# Nanobody variants against the chaperone Skp

The target was the chaperone protein Skp from Vibrionaceae.

Target sequence: MKPIIKAAGLSLAIISASFYATAAEAAQKVGYVATGPVLAQMAKKSNVSEKLRKEFKDRIAEVDRLRDRLEKGVEKLQRNGELMSEKERTKLQRELQALDADFKLKAKNLQEDQRKRGAEEERKLVVKLQKTIETIAKKEGYDMVINSQAVMFASPKDDLSEKVLKAVK

Starting nanobody, numbered sequentially along the chain: EVQLVESGGGLVQPGGSLRLSCAASGFPFRLYDMSWVRQAPGKGLEWVSYISFDEGEKNYADSVKGRFTISRDNSKNTLYLQMNSLRAEDTASYYCAREPIGSNEPDVWGQGTLVTVSS

All structures and effects on binding described here are a model's predictions, and none was measured.

## Variant 1: R30H

Following R30H, the binder–target complex showed improved predicted binding. In CDR1 of the binder, R30 had formed a salt bridge with target D100, but it also held its positive charge close to target K104. H30 reached D100 through a hydrogen bond instead. Histidine is shorter than arginine and mostly uncharged at neutral pH, so it probably retained a useful polar contact while relieving the repulsion. R30H was carried forward, and this variant became the parent.

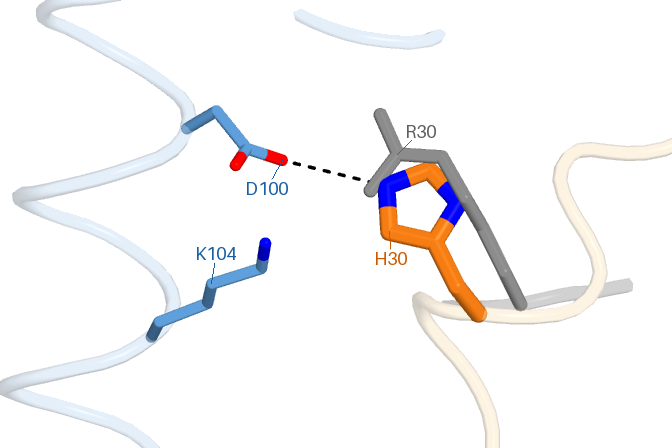
R30H beside target D100 and K104, with the old side chain in gray, the new one in orange and target residues in blue. Throughout, dashed lines are the polar contacts of just the one model drawn; only those that persist from model to model count as bonds in the text.

## Variant 2: G56A

With G56A, the nanobody was predicted to bind about as strongly as before. Neither glycine nor alanine at this CDR2 position made a steady contact with the target, so the added methyl group had no evident partner. Nearby, the salt bridge between binder D54 and target K108 disappeared at no apparent cost, which suggested that the interface depended little on it. The parent was retained.

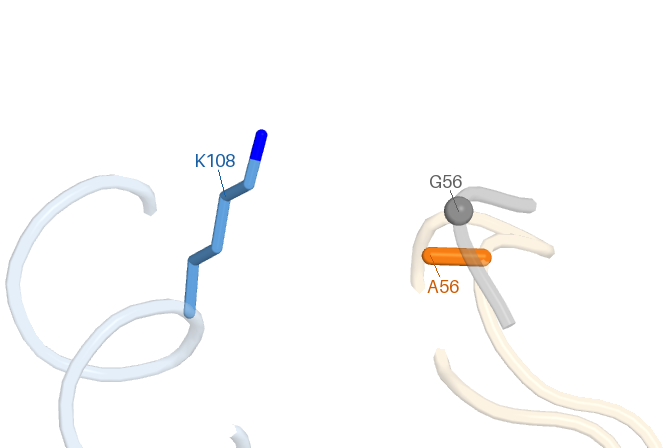
G56A with target K108.

## Variant 3: L31A, G56E and E57K

The set L31A, G56E and E57K fell far below the parent in predicted binding. The model could not place this binder on the target with confidence, leaving only the old contacts to interpret. In CDR1, L31 had rested against target R67, L70 and F103, a surface that alanine would be too short to fill in the same way. In CDR2, G56 had no steady partner, while E57 had formed a salt bridge with target R115, which a lysine would tend to repel. Lost packing and reversed charge were both plausible causes, but their effects could not be separated. None of the mutations was kept.

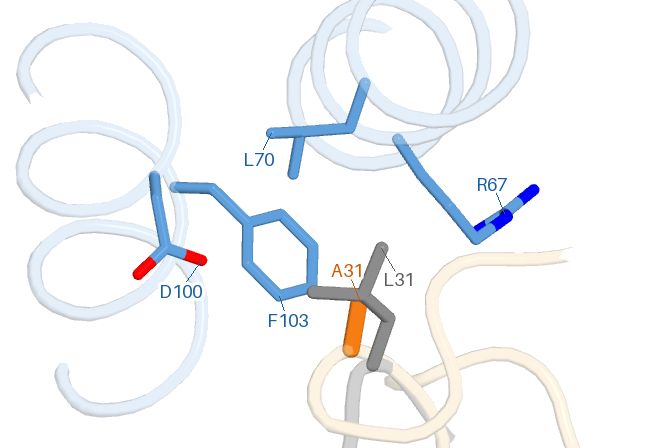
L31A with target R67, L70, D100 and F103.

## Variant 4: P28L

In the model, the P28L variant looked like a better binder than the parent. P28, in CDR1, had lain against target E71 alone. L28 kept that contact and extended to L70 and V74 on the same helix. The longer, branched side chain probably helped by covering hydrophobic surface that the compact proline ring could not reach. Elsewhere, target F103 gained contact with binder F53 and lost it with binder I101. P28L joined R30H in the new parent.

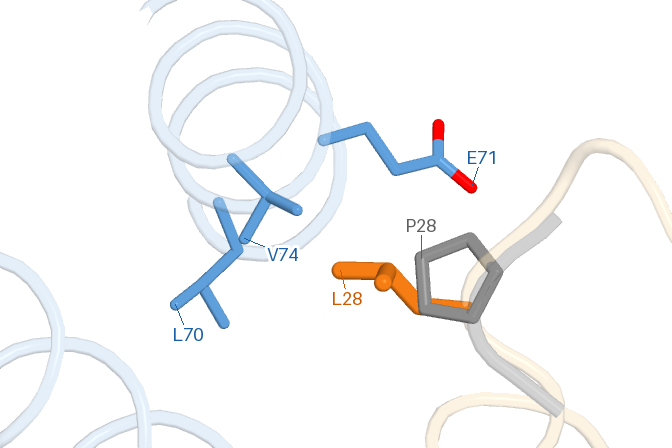
P28L with target L70, E71 and V74.

## Variant 5: Y32R

After Y32R, the complex showed severely impaired predicted binding. In the parent, Y32 of CDR1 had hydrogen-bonded to target R67 and E71 while packing against R67. No reliable binding arrangement emerged for the variant. Arginine could in principle pair with E71, but it removed the aromatic ring and would bring a positive charge next to R67, and either change may have contributed. Y32 was retained.

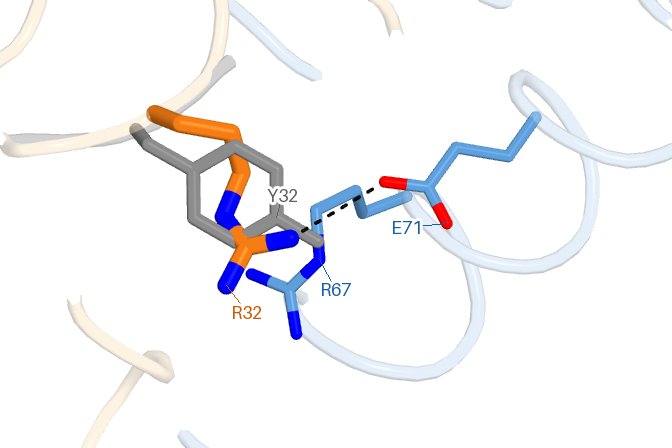
Y32R with target R67 and E71.

## Variant 6: L31E, F53L and I101F

Following L31E, F53L and I101F, the nanobody was expected to bind much more weakly. Its position on the target became uncertain. All of the replaced residues had supplied hydrophobic packing: L31 against target R67, L70 and F103, F53 in CDR2 against F103, K104, A107 and Q111, and I101 in CDR3 against V63, A107 and Q111. The mutations put a charge at a largely nonpolar site, removed a broad aromatic face and added bulk at position 101. Any of these could have disturbed the fit, and the set was dropped.

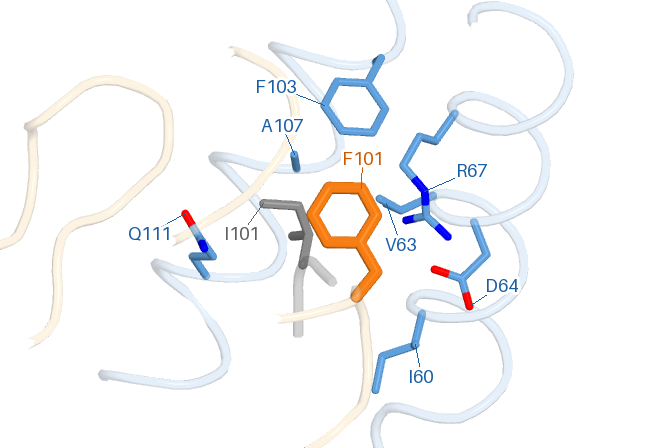
I101F, with the variant laid onto the parent's pose, near target V63, R67, F103, A107 and Q111.

## Variant 7: L31F

L31F substantially underperformed the parent in the prediction. F31 touched the same target residues as leucine had, R67, L70 and F103, but the contacts around it changed. Binder L28 lost L70, H30 lost its hydrogen bond to D100, and F53 lost F103, which I101 picked up. The rigid ring may have unsettled its neighbours without supplying a new interaction in return. Preserving the contacts of the mutated residue was evidently not enough, and L31 stayed.

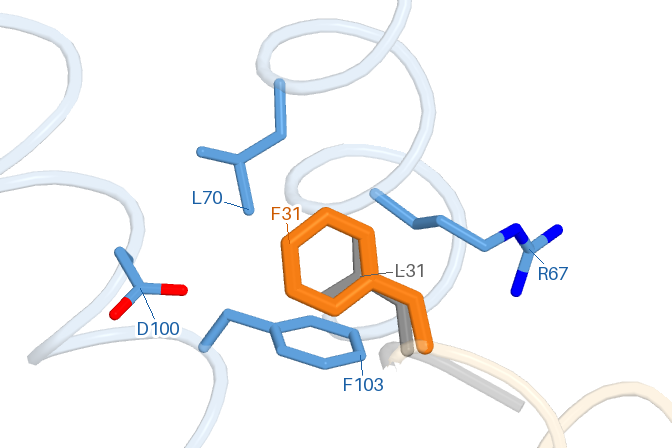
L31F with target R67, L70, D100 and F103.

## Variant 8: L31Y

The L31Y variant looked neither better nor worse than the parent in predicted binding. Y31 kept the packing against target R67, L70 and F103, and also reached D100, touching it and forming a hydrogen bond. Binder H30 lost its own bond to D100, while I101 gained contact with F103.

Tyrosine differs from phenylalanine only by a hydroxyl group, so ring size alone could not explain the L31F result. The hydroxyl probably compensated for the bond lost from H30, and this time L28 and F53 kept their packing. With no net gain, the parent was unchanged.

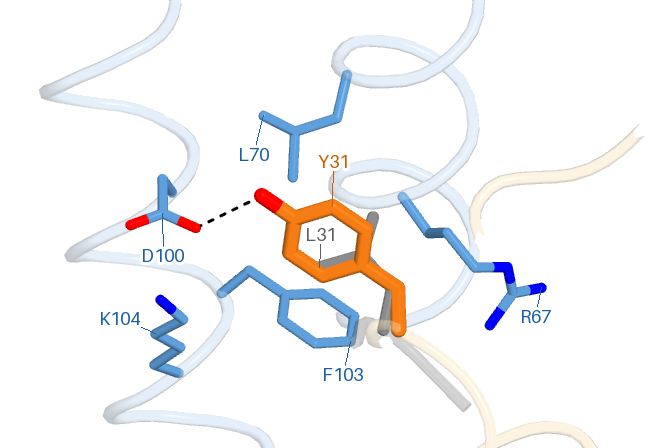
L31Y with target R67, L70, D100, F103 and K104.

## Variant 9: Y32Q

Following Y32Q, the complex showed impaired predicted binding. Where tyrosine had hydrogen-bonded to target R67 and E71 and lain along R67, glutamine only grazed them. Glutamine can form hydrogen bonds, but it lacks the reach and flat surface of tyrosine. Together with Y32R, this suggested that the site favored a ring bearing a polar tip over a flexible polar chain. The mutation was not kept.

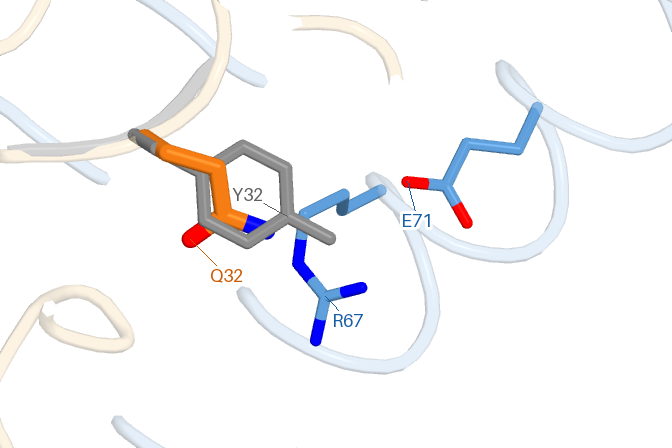
Y32Q with target R67 and E71.

## Variant 10: G102Y

With G102Y, the nanobody was predicted to bind far more weakly. G102, in CDR3, had made a backbone hydrogen bond to target Q114. Y102 packed against I60, A107, L110, Q111 and Q114 and hydrogen-bonded to the backbone of A107 and Q111, but the original bond was gone. Binder I101 also exchanged its contact with V63 for one with F103.

The added contacts did not explain the decline. Glycine may have allowed a close approach or a loop conformation that a large side chain could not accommodate. G102 was retained.

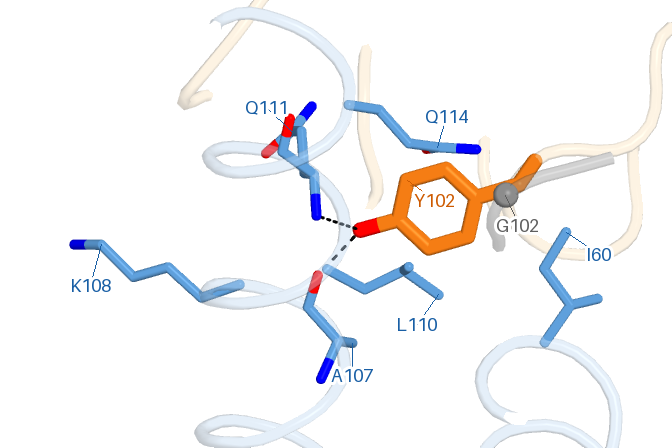
G102Y with target I60, A107, L110, Q111 and Q114.

## Variant 11: Y32L, F53Y and P100T

Taken together, Y32L, F53Y and P100T left predicted binding well short of the parent's. The model found no convincing placement for the binder. Leucine could not reproduce the hydrogen bonds from Y32 to target R67 and E71. F53Y added a hydroxyl to a ring that had packed against F103, K104, A107 and Q111. P100, in CDR3, had only brushed R67, although its replacement could have loosened the loop. The loss of Y32 fitted the earlier single mutations, but the other changes may also have mattered. The parent was kept.

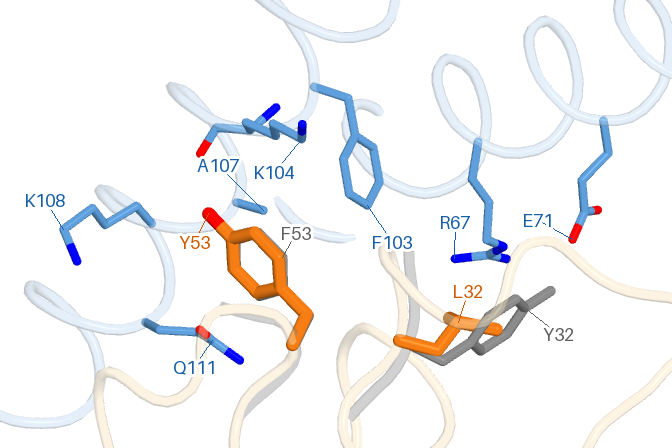
F53Y and Y32L, with the variant laid onto the parent's pose, near target R67, E71, F103, K104, A107 and Q111.

## Variant 12: Y32H, D33R and F53V

The variant carrying Y32H, D33R and F53V looked like a much worse binder in the model. No dependable complex was obtained. Histidine offered less reach toward target R67 and E71 than tyrosine, and valine much less surface for the patch around F103 and A107 than phenylalanine. D33R replaced a CDR1 residue that had hydrogen-bonded to target Q111 with a longer one of opposite charge. The decline could not be assigned to any one mutation, and none was carried forward.

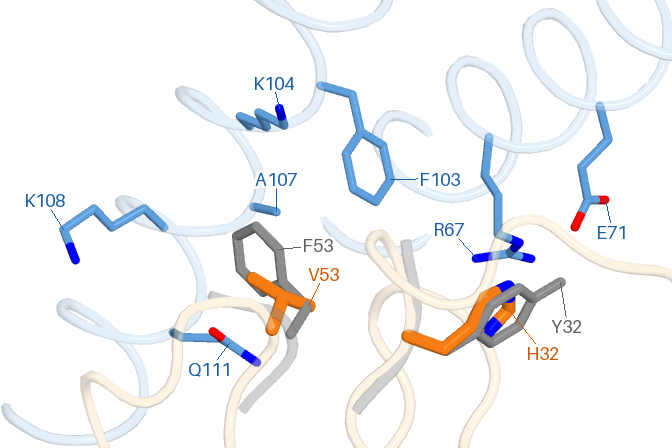
F53V and Y32H, with the variant laid onto the parent's pose, near target R67, E71, F103, K104, A107 and Q111.

## Variant 13: S52T, E57Y and I101V

Following S52T, E57Y and I101V, the complex showed improved predicted binding. In CDR2, S52 had made only glancing contact with target Q111, whereas T52, with its extra methyl group, packed against it. Y57 gave up the salt bridge from E57 to target R115 and lay against that arginine instead, a common arrangement for an aromatic ring. In CDR3, the smaller V101 kept the contacts with V63, A107 and Q111 and added F103.

Better overall packing was a plausible explanation, although no individual mutation could be credited. The whole set was carried into the new parent.

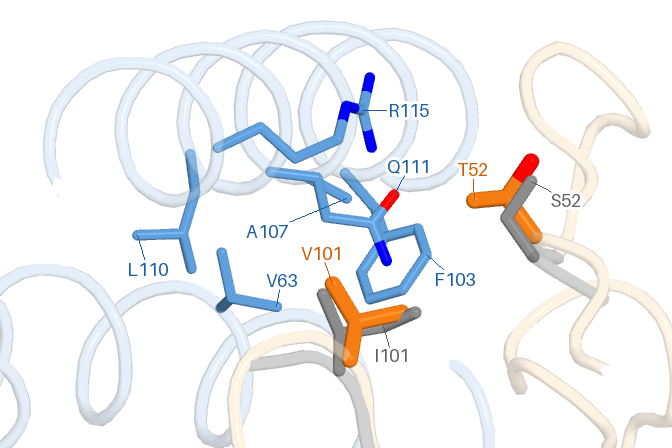
I101V and S52T with target V63, F103, A107, L110, Q111 and R115.

## Variant 14: E99Q, P100H and N104G

With the CDR3 mutations E99Q, P100H and N104G, the nanobody was expected to bind about as strongly as before. Position 99 had no steady target contact in either form. Where P100 had skimmed target R67, H100 packed against it and hydrogen-bonded to D64 and R67. G104 lost the faint contact that N104 had made with Q114, and binder Y32 gained packing against E71. The contacts did not explain the lack of improvement, though greater loop flexibility may have offset the new bonds. The set was not adopted.

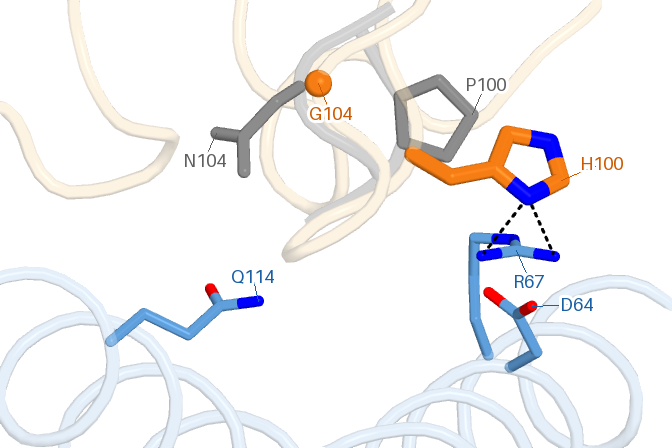
P100H and N104G with target D64, R67 and Q114.

## Variant 15: G56D

G56D roughly matched the parent in predicted binding. Glycine had made no steady contact, while D56 formed a salt bridge with target K108. Exposed charge pairs often contribute little because water already solvates both partners well. This fitted G56A, in which losing a bridge to the same lysine had made little difference. G56 was retained.

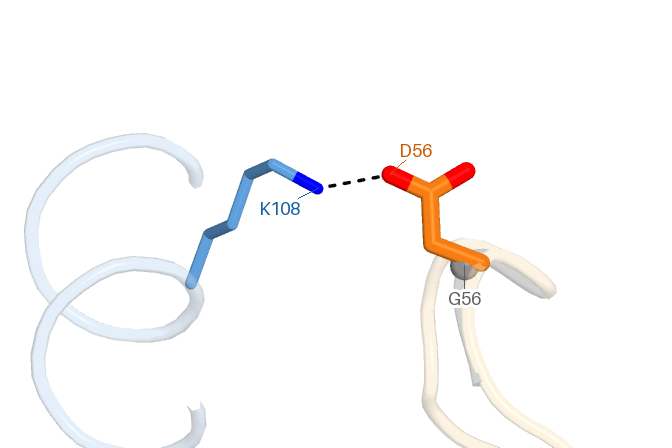
G56D with target K108.

## The resulting design

The best design was variant 13, which carried P28L, R30H, S52T, E57Y and I101V. Its predicted binding was far better than that of the starting nanobody, and its interface was modelled with confidence.

Final sequence: EVQLVESGGGLVQPGGSLRLSCAASGFLFHLYDMSWVRQAPGKGLEWVSYITFDEGYKNYADSVKGRFTISRDNSKNTLYLQMNSLRAEDTASYYCAREPVGSNEPDVWGQGTLVTVSS

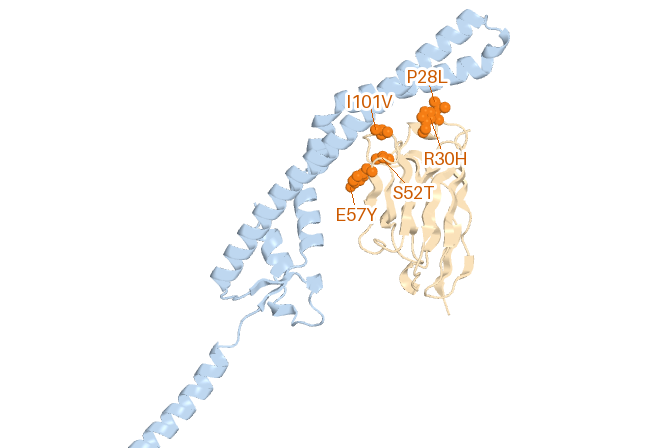
The whole final complex, with the target in pale blue, the binder in pale orange and the side chains that differ from the start as orange spheres.

## What the predictions favored against Skp

On this helical surface, the predictions favored hydrophobic packing bordered by well-placed hydrogen bonds. In CDR1, they favored leucine at 28 to reach target L70 and V74, histidine at 30 to engage D100 without repelling K104, and tyrosine at 32 to bridge R67 and E71. Leucine suited position 31, against R67, L70 and F103, with tyrosine a comparable alternative.

Binder F53 and V101 covered the target patch around F103 and A107, while D33, Y50 and T52 met Q111 and Y57 lay against R115. Support for these residues came from their contacts and from combined mutations, so their individual preferences remained uncertain. Position 102 favored glycine, with its backbone bonded to Q114.

The predictions argued against replacing Y32, putting phenylalanine at 31 or placing a bulky residue at 102. Every set that changed F53 along with other interface residues also fared much worse. A salt bridge to target K108 and extra hydrogen bonds from position 100 brought no clear benefit, so added contacts were no guarantee of better predicted binding.